Student: The target is serine acetyltransferase from Enterococcus columbae: MTLIQKVQLLLYKGLNNYYNRILHGIEIPLCTEIGVGLRLVHMNGIVINKDALIGENFTIFQQVTIGAVQGKAGAPIIGDNVYIGAGAKILGNIKVGNNVKIGANTVVTKDVLDGVTVVGINQIL

The starting binder is: SEVAMMIAILRALVKYVNKNAKSKQFRQDFRSTVQEAIRKLRKAQRLEARLQRAQADGDHEEEAEVKDQLRQTIAQILNLFQTLIRALKILENQ

The predicted pose of the binder on its target:
Amino acid sequence: MTLIQKVQLLLYKGLNNYYNRILHGIEIPLCTEIGVGLRLVHMNGIVINKDALIGENFTIFQQVTIGAVQGKAGAPIIGDNVYIGAGAKILGNIKVGNNVKIGANTVVTKDVLDGVTVVGINQIL
Amino acid sequence: SEVAMMIAILRALVKYVNKNAKSKQFRQDFRSTVQEAIRKLRKAQRLEARLQRAQADGDHEEEAEVKDQLRQTIAQILNLFQTLIRALKILENQ
Repeated sequence: MTLIQKVQLLLYKGLNNYYNRILHGIEIPLCTEIGVGLRLVHMNGIVINKDALIGENFTIFQQVTIGAVQGKAGAPIIGDNVYIGAGAKILGNIKVGNNVKIGANTVVTKDVLDGVTVVGINQIL
Repeated sequence: SEVAMMIAILRALVKYVNKNAKSKQFRQDFRSTVQEAIRKLRKAQRLEARLQRAQADGDHEEEAEVKDQLRQTIAQILNLFQTLIRALKILENQ
């Protein structure tokens, strides 16, 4: 582990432990590879699997899960400039492309091409 | 405490950058960003104290307001940490 990786680990672990001690609501494993420009709008109830790969300029709302499927290998690989609305579930060994927008409460279990907007309920894109 | 540890690491990073970065502007920008991160960490501590008082008083409106401000402050700290990590990666590549 490089010096920069150690520094990143310690700072993120410190901040994560502090947040969870006082607010009780976020679970992001410190080893998760997340690109620069991460924006957490409301941090409560966010769960990200340790093996997920997340690109740059990632925006995420509350109650989002980025997870593996039990009994199956792999976790989501998410590109750059992705926006994930509140309550969305991104599950399994899938690829989410660049510049994707995922609507609130949307369940994504299949690959998403670059530039796509995904919504999971009764609505036009 | 978590805040004390993070502040100690941030100050050590300023010393590291001062020794290893050739650009005066780079060193000044890095230090300024660290100072802002420390200010935000201290603000989080003040908000934590406000939160404890609101909880002890049963003041649910104040508790909700303070939690929201604390979430925003922590998000700002995370963004500042990301900026610092990016700067360290640039330095490593020189």

Tutor: Every structure and binding outcome we discuss is computed by a model rather than measured.

Student: The first round is R71Y, on the binder's third helix, where the arginine rests against target Y19. What happens?

Tutor: Predicted binding is stronger, so this becomes the incumbent. Tyrosine keeps that contact and adds target L23, H42 and N44. Its broad ring probably suits this partly nonpolar surface better than a flexible, charged chain.

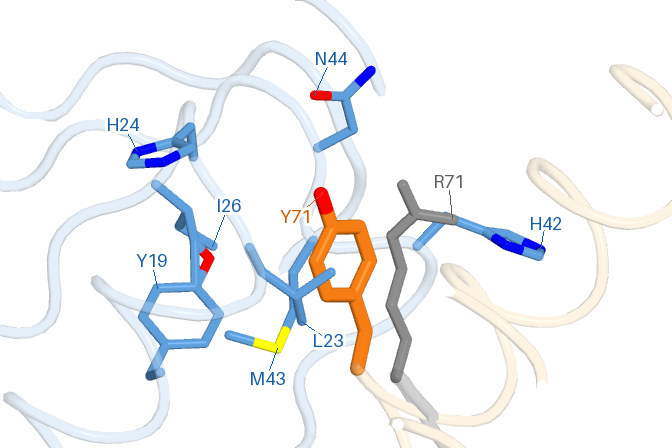
R71Y beside target Y19, L23, H42 and N44, with the old side chain gray, the new one orange and target residues blue. In every panel, a dashed line is a polar contact in that particular model; the text goes by what most predictions agree on, which may be fewer bonds.

Student: What about N79T? That third-helix asparagine has no lasting contact with the target.

Tutor: It ranks level with the incumbent and is set aside. Threonine makes no consistent contact either.

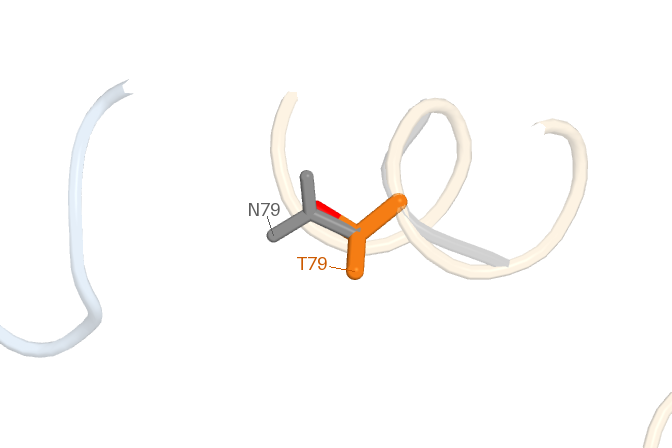
N79T, with no target residue near enough to draw.

Student: And Q82R, on the same helix, where glutamine grazes target Y12?

Tutor: Predicted affinity is essentially unchanged, so Q82 stays. Arginine also skims target L30 through E33, apparently too lightly to matter.

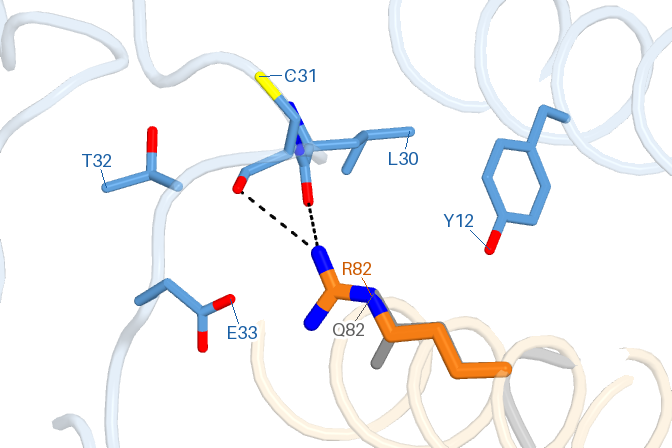
Q82R near target Y12 and L30 through E33.

Student: In the first helix, binder E2 touches target N17 and Y18 and forms a salt bridge with R21. How does E2T fare?

Tutor: Predicted binding is much weaker, and we keep E2. The model cannot place this binder reliably, so there are no new contacts to interpret. Losing the charge pair is a plausible contributor.

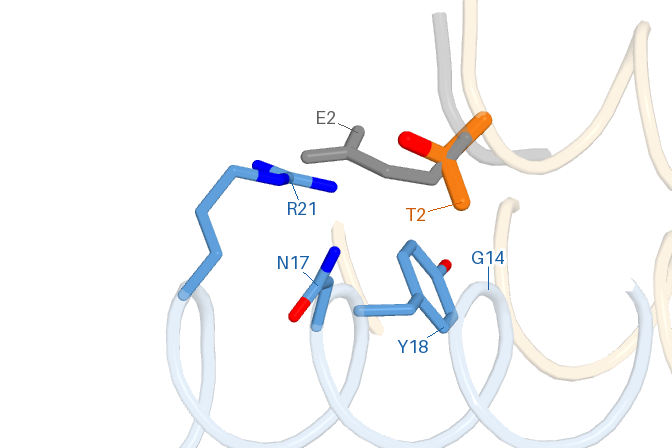
E2T with target N17, Y18 and R21.

Student: Next is A44W, in the second helix. Alanine sits against target Y18, with a backbone hydrogen bond to it.

Tutor: That ranks far lower and is dropped. Again the binder's placement is uncertain. My inference is that such a close approach leaves no room for tryptophan.

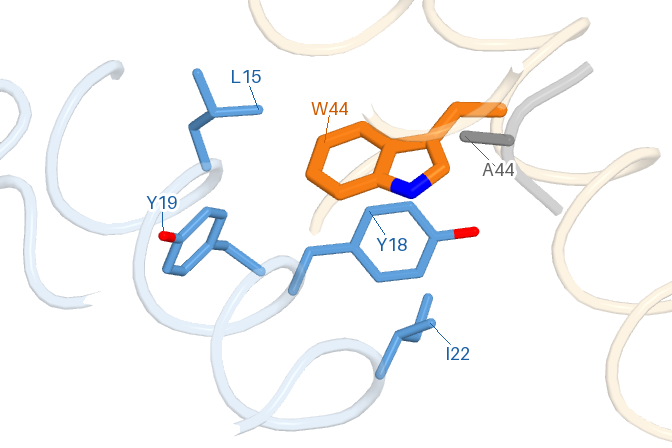
A44W with target L15, Y18, Y19 and I22.

Student: What does E2Y do to the glutamate that pairs with target R21?

Tutor: Predicted affinity decreases, so E2 remains. Tyrosine still touches target N17 and Y18 but cannot form the salt bridge. Both neutral replacements do worse, suggesting that the negative charge matters.

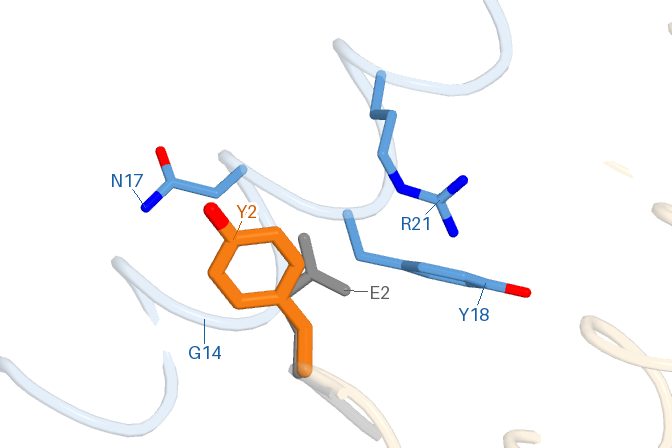
E2Y beside target N17, Y18 and R21.

Student: Now the third helix takes D68S+L70I+I74M+L78Y. D68 has no regular partner, L70 touches target I22 and L23, I74 meets L15 and Y19, and L78 meets Y12 and L15.

Tutor: The combination is computed to be favorable, and all four enter the incumbent. S68 hydrogen-bonds to the backbone of target L40, while I70 keeps the same partners. M74 adds target Y18, I22 and L30, and Y78 lies against Y12, L30 and C31. Binder Y71 also reaches target L38, and binder Q82 hydrogen-bonds to Y12. Fuller packing and the new bonds may explain the gain, but no single swap can take the credit.

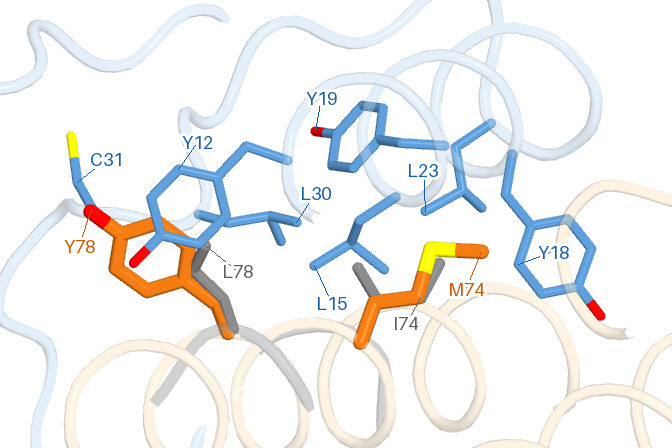
I74M and L78Y among target Y12, L15, Y18, Y19, L30 and C31.

Student: Binder Q72, also in the third helix, leans on target L38. What comes of Q72L?

Tutor: It ranks about the same and is not adopted. Leucine touches the same residue, and binder Q45 gains a backbone hydrogen bond to target Y18, without evident benefit.

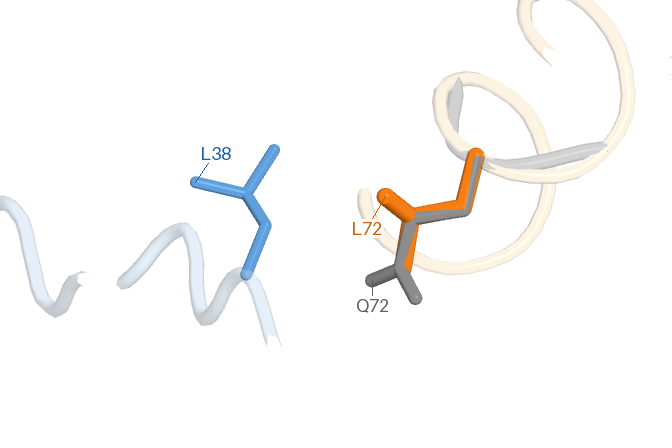
Q72L beside target L38.

Student: And I9L, where the first-helix isoleucine contacts target L10 and L11?

Tutor: Predicted binding holds steady, and I9 stays. Leucine meets the same pair, so either nonpolar shape seems adequate.

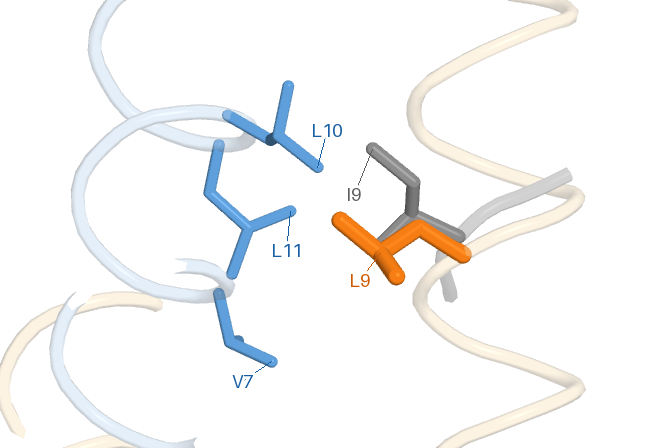
I9L with target V7, L10 and L11.

Student: In the second helix, Q45 only brushes target Y18. Does Q45M change anything?

Tutor: Predicted affinity hardly moves, so the incumbent stands. M45 has a backbone hydrogen bond to target Y18, but glutamine has shown that too, so it needs no methionine.

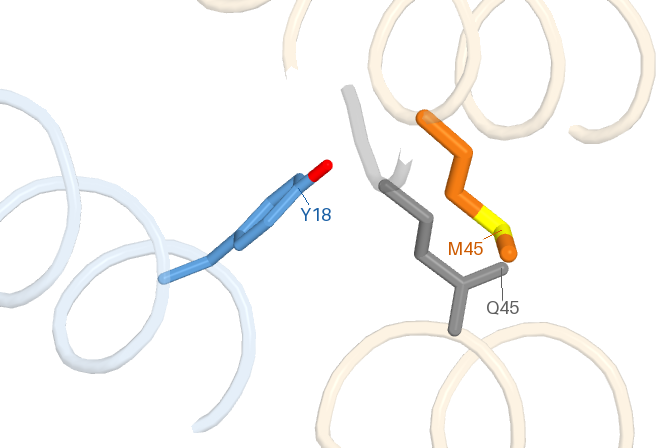
Q45M next to target Y18.

Student: Then A64Y, in the third helix, where alanine just reaches target L40?

Tutor: Predicted affinity increases sharply, giving a new incumbent. Tyrosine lies along target V41, H42 and M43 and hydrogen-bonds to H42, probably filling space that alanine leaves empty. Binder Q72 also gains a hydrogen bond to the backbone of target G37, while I70 loses touch with target L23.

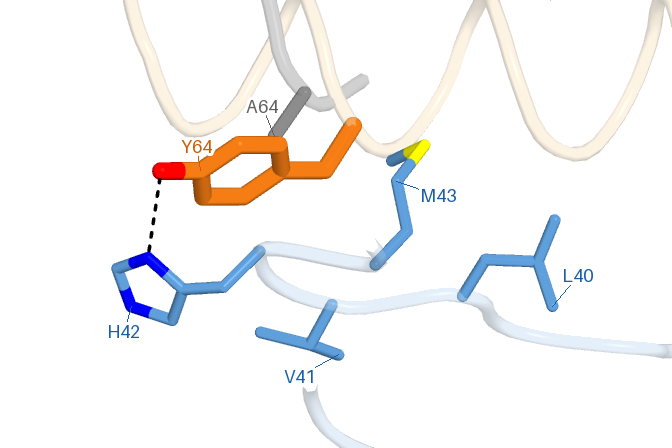
A64Y alongside target L40, V41, H42 and M43.

Student: Binder Q72 now touches target L38 and hydrogen-bonds to the backbone of G35, G37 and L38. How about Q72F?

Tutor: It ranks lower, and we retain glutamine. Phenylalanine contacts target I34 and L38, but its ring cannot make those hydrogen bonds. Binder Y64 also loses target M43, though I70 regains L23. Leucine was probably tolerated earlier because those bonds had not yet formed.

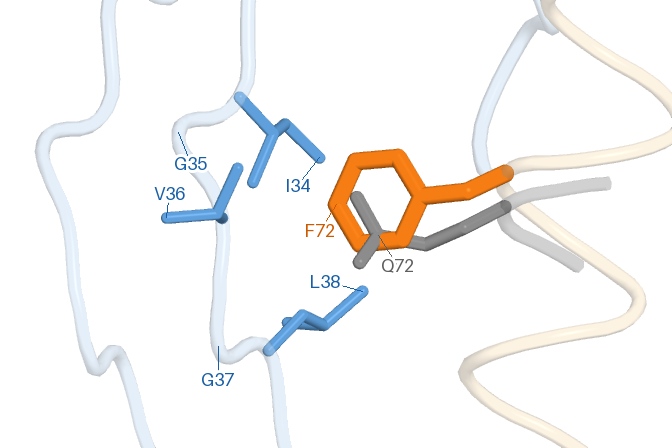
Q72F against target I34 through L38.

Student: What of L51Q? That second-helix leucine has only a glancing contact with target I22.

Tutor: There is no real shift in predicted binding, so L51 stays. Glutamine finds no consistent partner, suggesting that this position is peripheral.

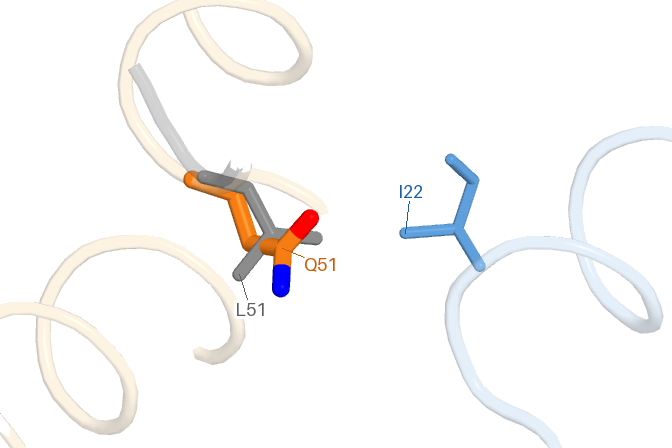
L51Q near target I22.

Student: Next comes L10M+Y16Q+Y64S+Q72E. In the first helix, binder L10 touches target L11, and Y16 touches target L3. Binder Y64 covers target V41 through M43, and Q72 bonds to the backbone around G37.

Tutor: Predicted affinity is far lower, and the set is discarded. M10 scarcely reaches target L11, and Q16 loses its contact. S64 hydrogen-bonds to the backbone of target H42 but lacks the ring's packing, while E72 keeps bonds only to G37 and L38. Binder A44 also loses its bond to target Y18. Removing Y64 is a likely contributor given its earlier effect, but this round cannot separate the four.

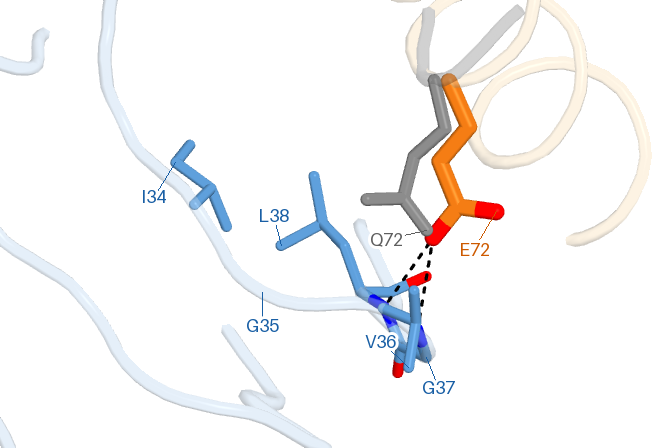
Q72E with target I34 through L38.

Student: Binder S68 hydrogen-bonds to the backbone of target L40. What does S68M give?

Tutor: It is computed to be strongly unfavorable, so serine stays. Methionine touches target R39 and L40 without that bond. Nearby, binder Y64 loses target V41, Y71 loses I34, and Q72 loses its bond to G35. The longer chain probably pushes this stretch of helix out of its close fit.

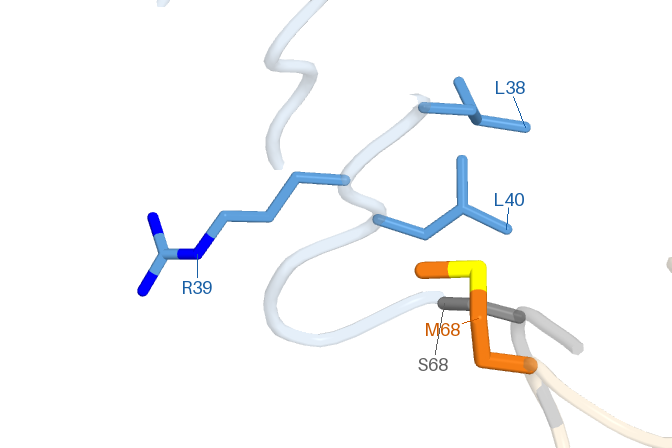
S68M beside target L38, R39 and L40.

Student: And E61V? That third-helix glutamate forms a salt bridge with target R39.

Tutor: The ranking barely changes, and E61 remains. Valine makes no lasting contact, so this bridge appears dispensable. The contacts alone don't explain why it differs from the one at binder E2.

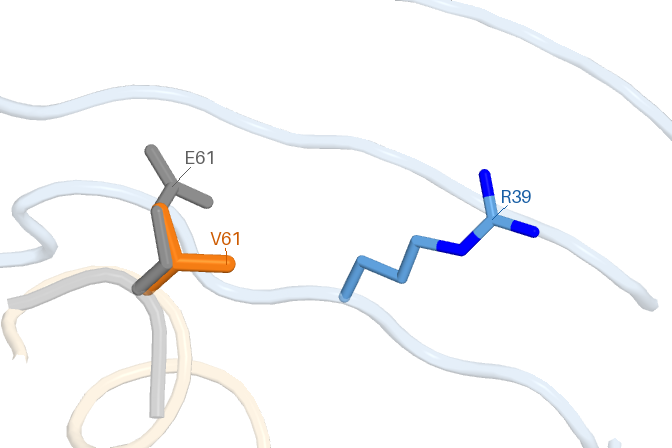
E61V near target R39.

Student: Further along that helix, F81 sits against target L11 and L15. How does F81V do?

Tutor: Predicted affinity is about equal, so we keep phenylalanine. Valine touches target L11 and Y12, while binder M74 loses L15 and binder E2 gains G14. A large ring seems unnecessary here.

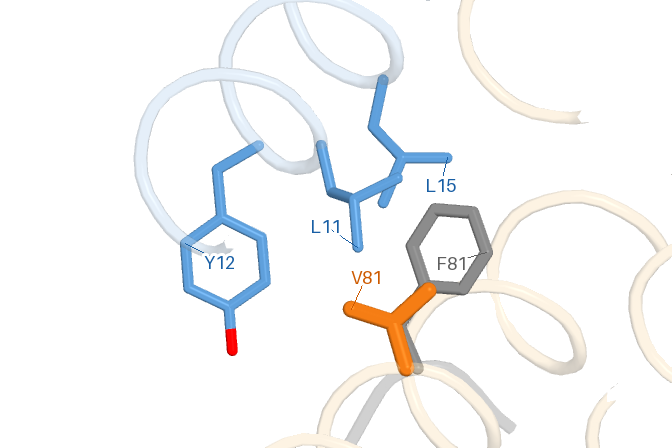
F81V with target L11, Y12 and L15.

Student: What about L10V, where the binder's first-helix leucine meets target L11?

Tutor: It ranks alongside the incumbent and is not carried forward. Valine preserves the contact, so a smaller nonpolar side chain appears sufficient.

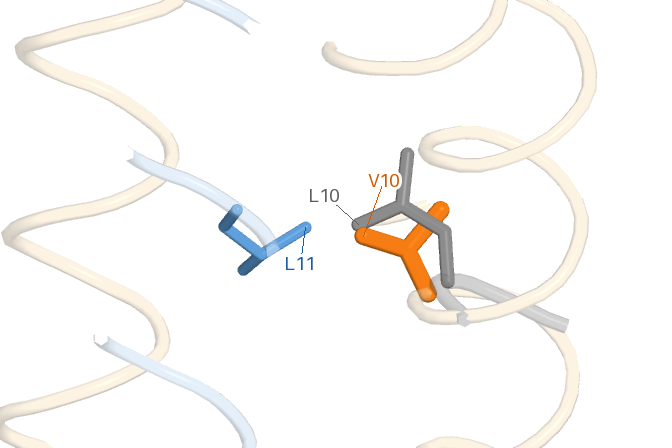
L10V beside target L11.

Student: Which design is best overall?

Tutor: The one carrying A64Y+D68S+L70I+R71Y+I74M+L78Y. Its predicted binding is far stronger than the starting binder's, and its interface is modelled with confidence.

Its sequence is: SEVAMMIAILRALVKYVNKNAKSKQFRQDFRSTVQEAIRKLRKAQRLEARLQRAQADGDHEEEYEVKSQIYQTMAQIYNLFQTLIRALKILENQ

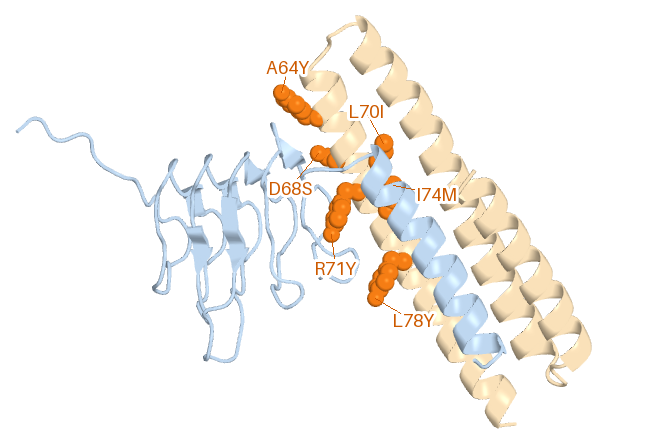
The final complex, with the target pale blue, the binder pale orange and side chains that differ from the start as orange spheres.

Student: So what does this target want from a binder?

Tutor: The predictions favor nonpolar coverage of the target's helical face, from L3 to I22, extended onto the neighboring loops and strand by the binder's third helix. Tyrosine suits binder position 64, over target V41 through M43, and position 71, among target Y19, L23, I28, L30, I34 and L38. Binder M74 and Y78 extend the packing, though their benefit is only seen within a group of swaps.

Between those large side chains, the predictions favor polar groups that bond to the target's backbone: a small serine at binder position 68 and glutamine at 72. Around target Y18 and R21, they favor glutamate at position 2 and a compact alanine at 44. Binder positions 9, 10 and 81 accept the other nonpolar residues tried, while the swaps at 45, 51, 61, 79 and 82 make little difference.

By these predictions, avoid bulk at 44 or 68, losing the charge at 2, and trading the hydrogen bonds at 72 for a nonpolar ring.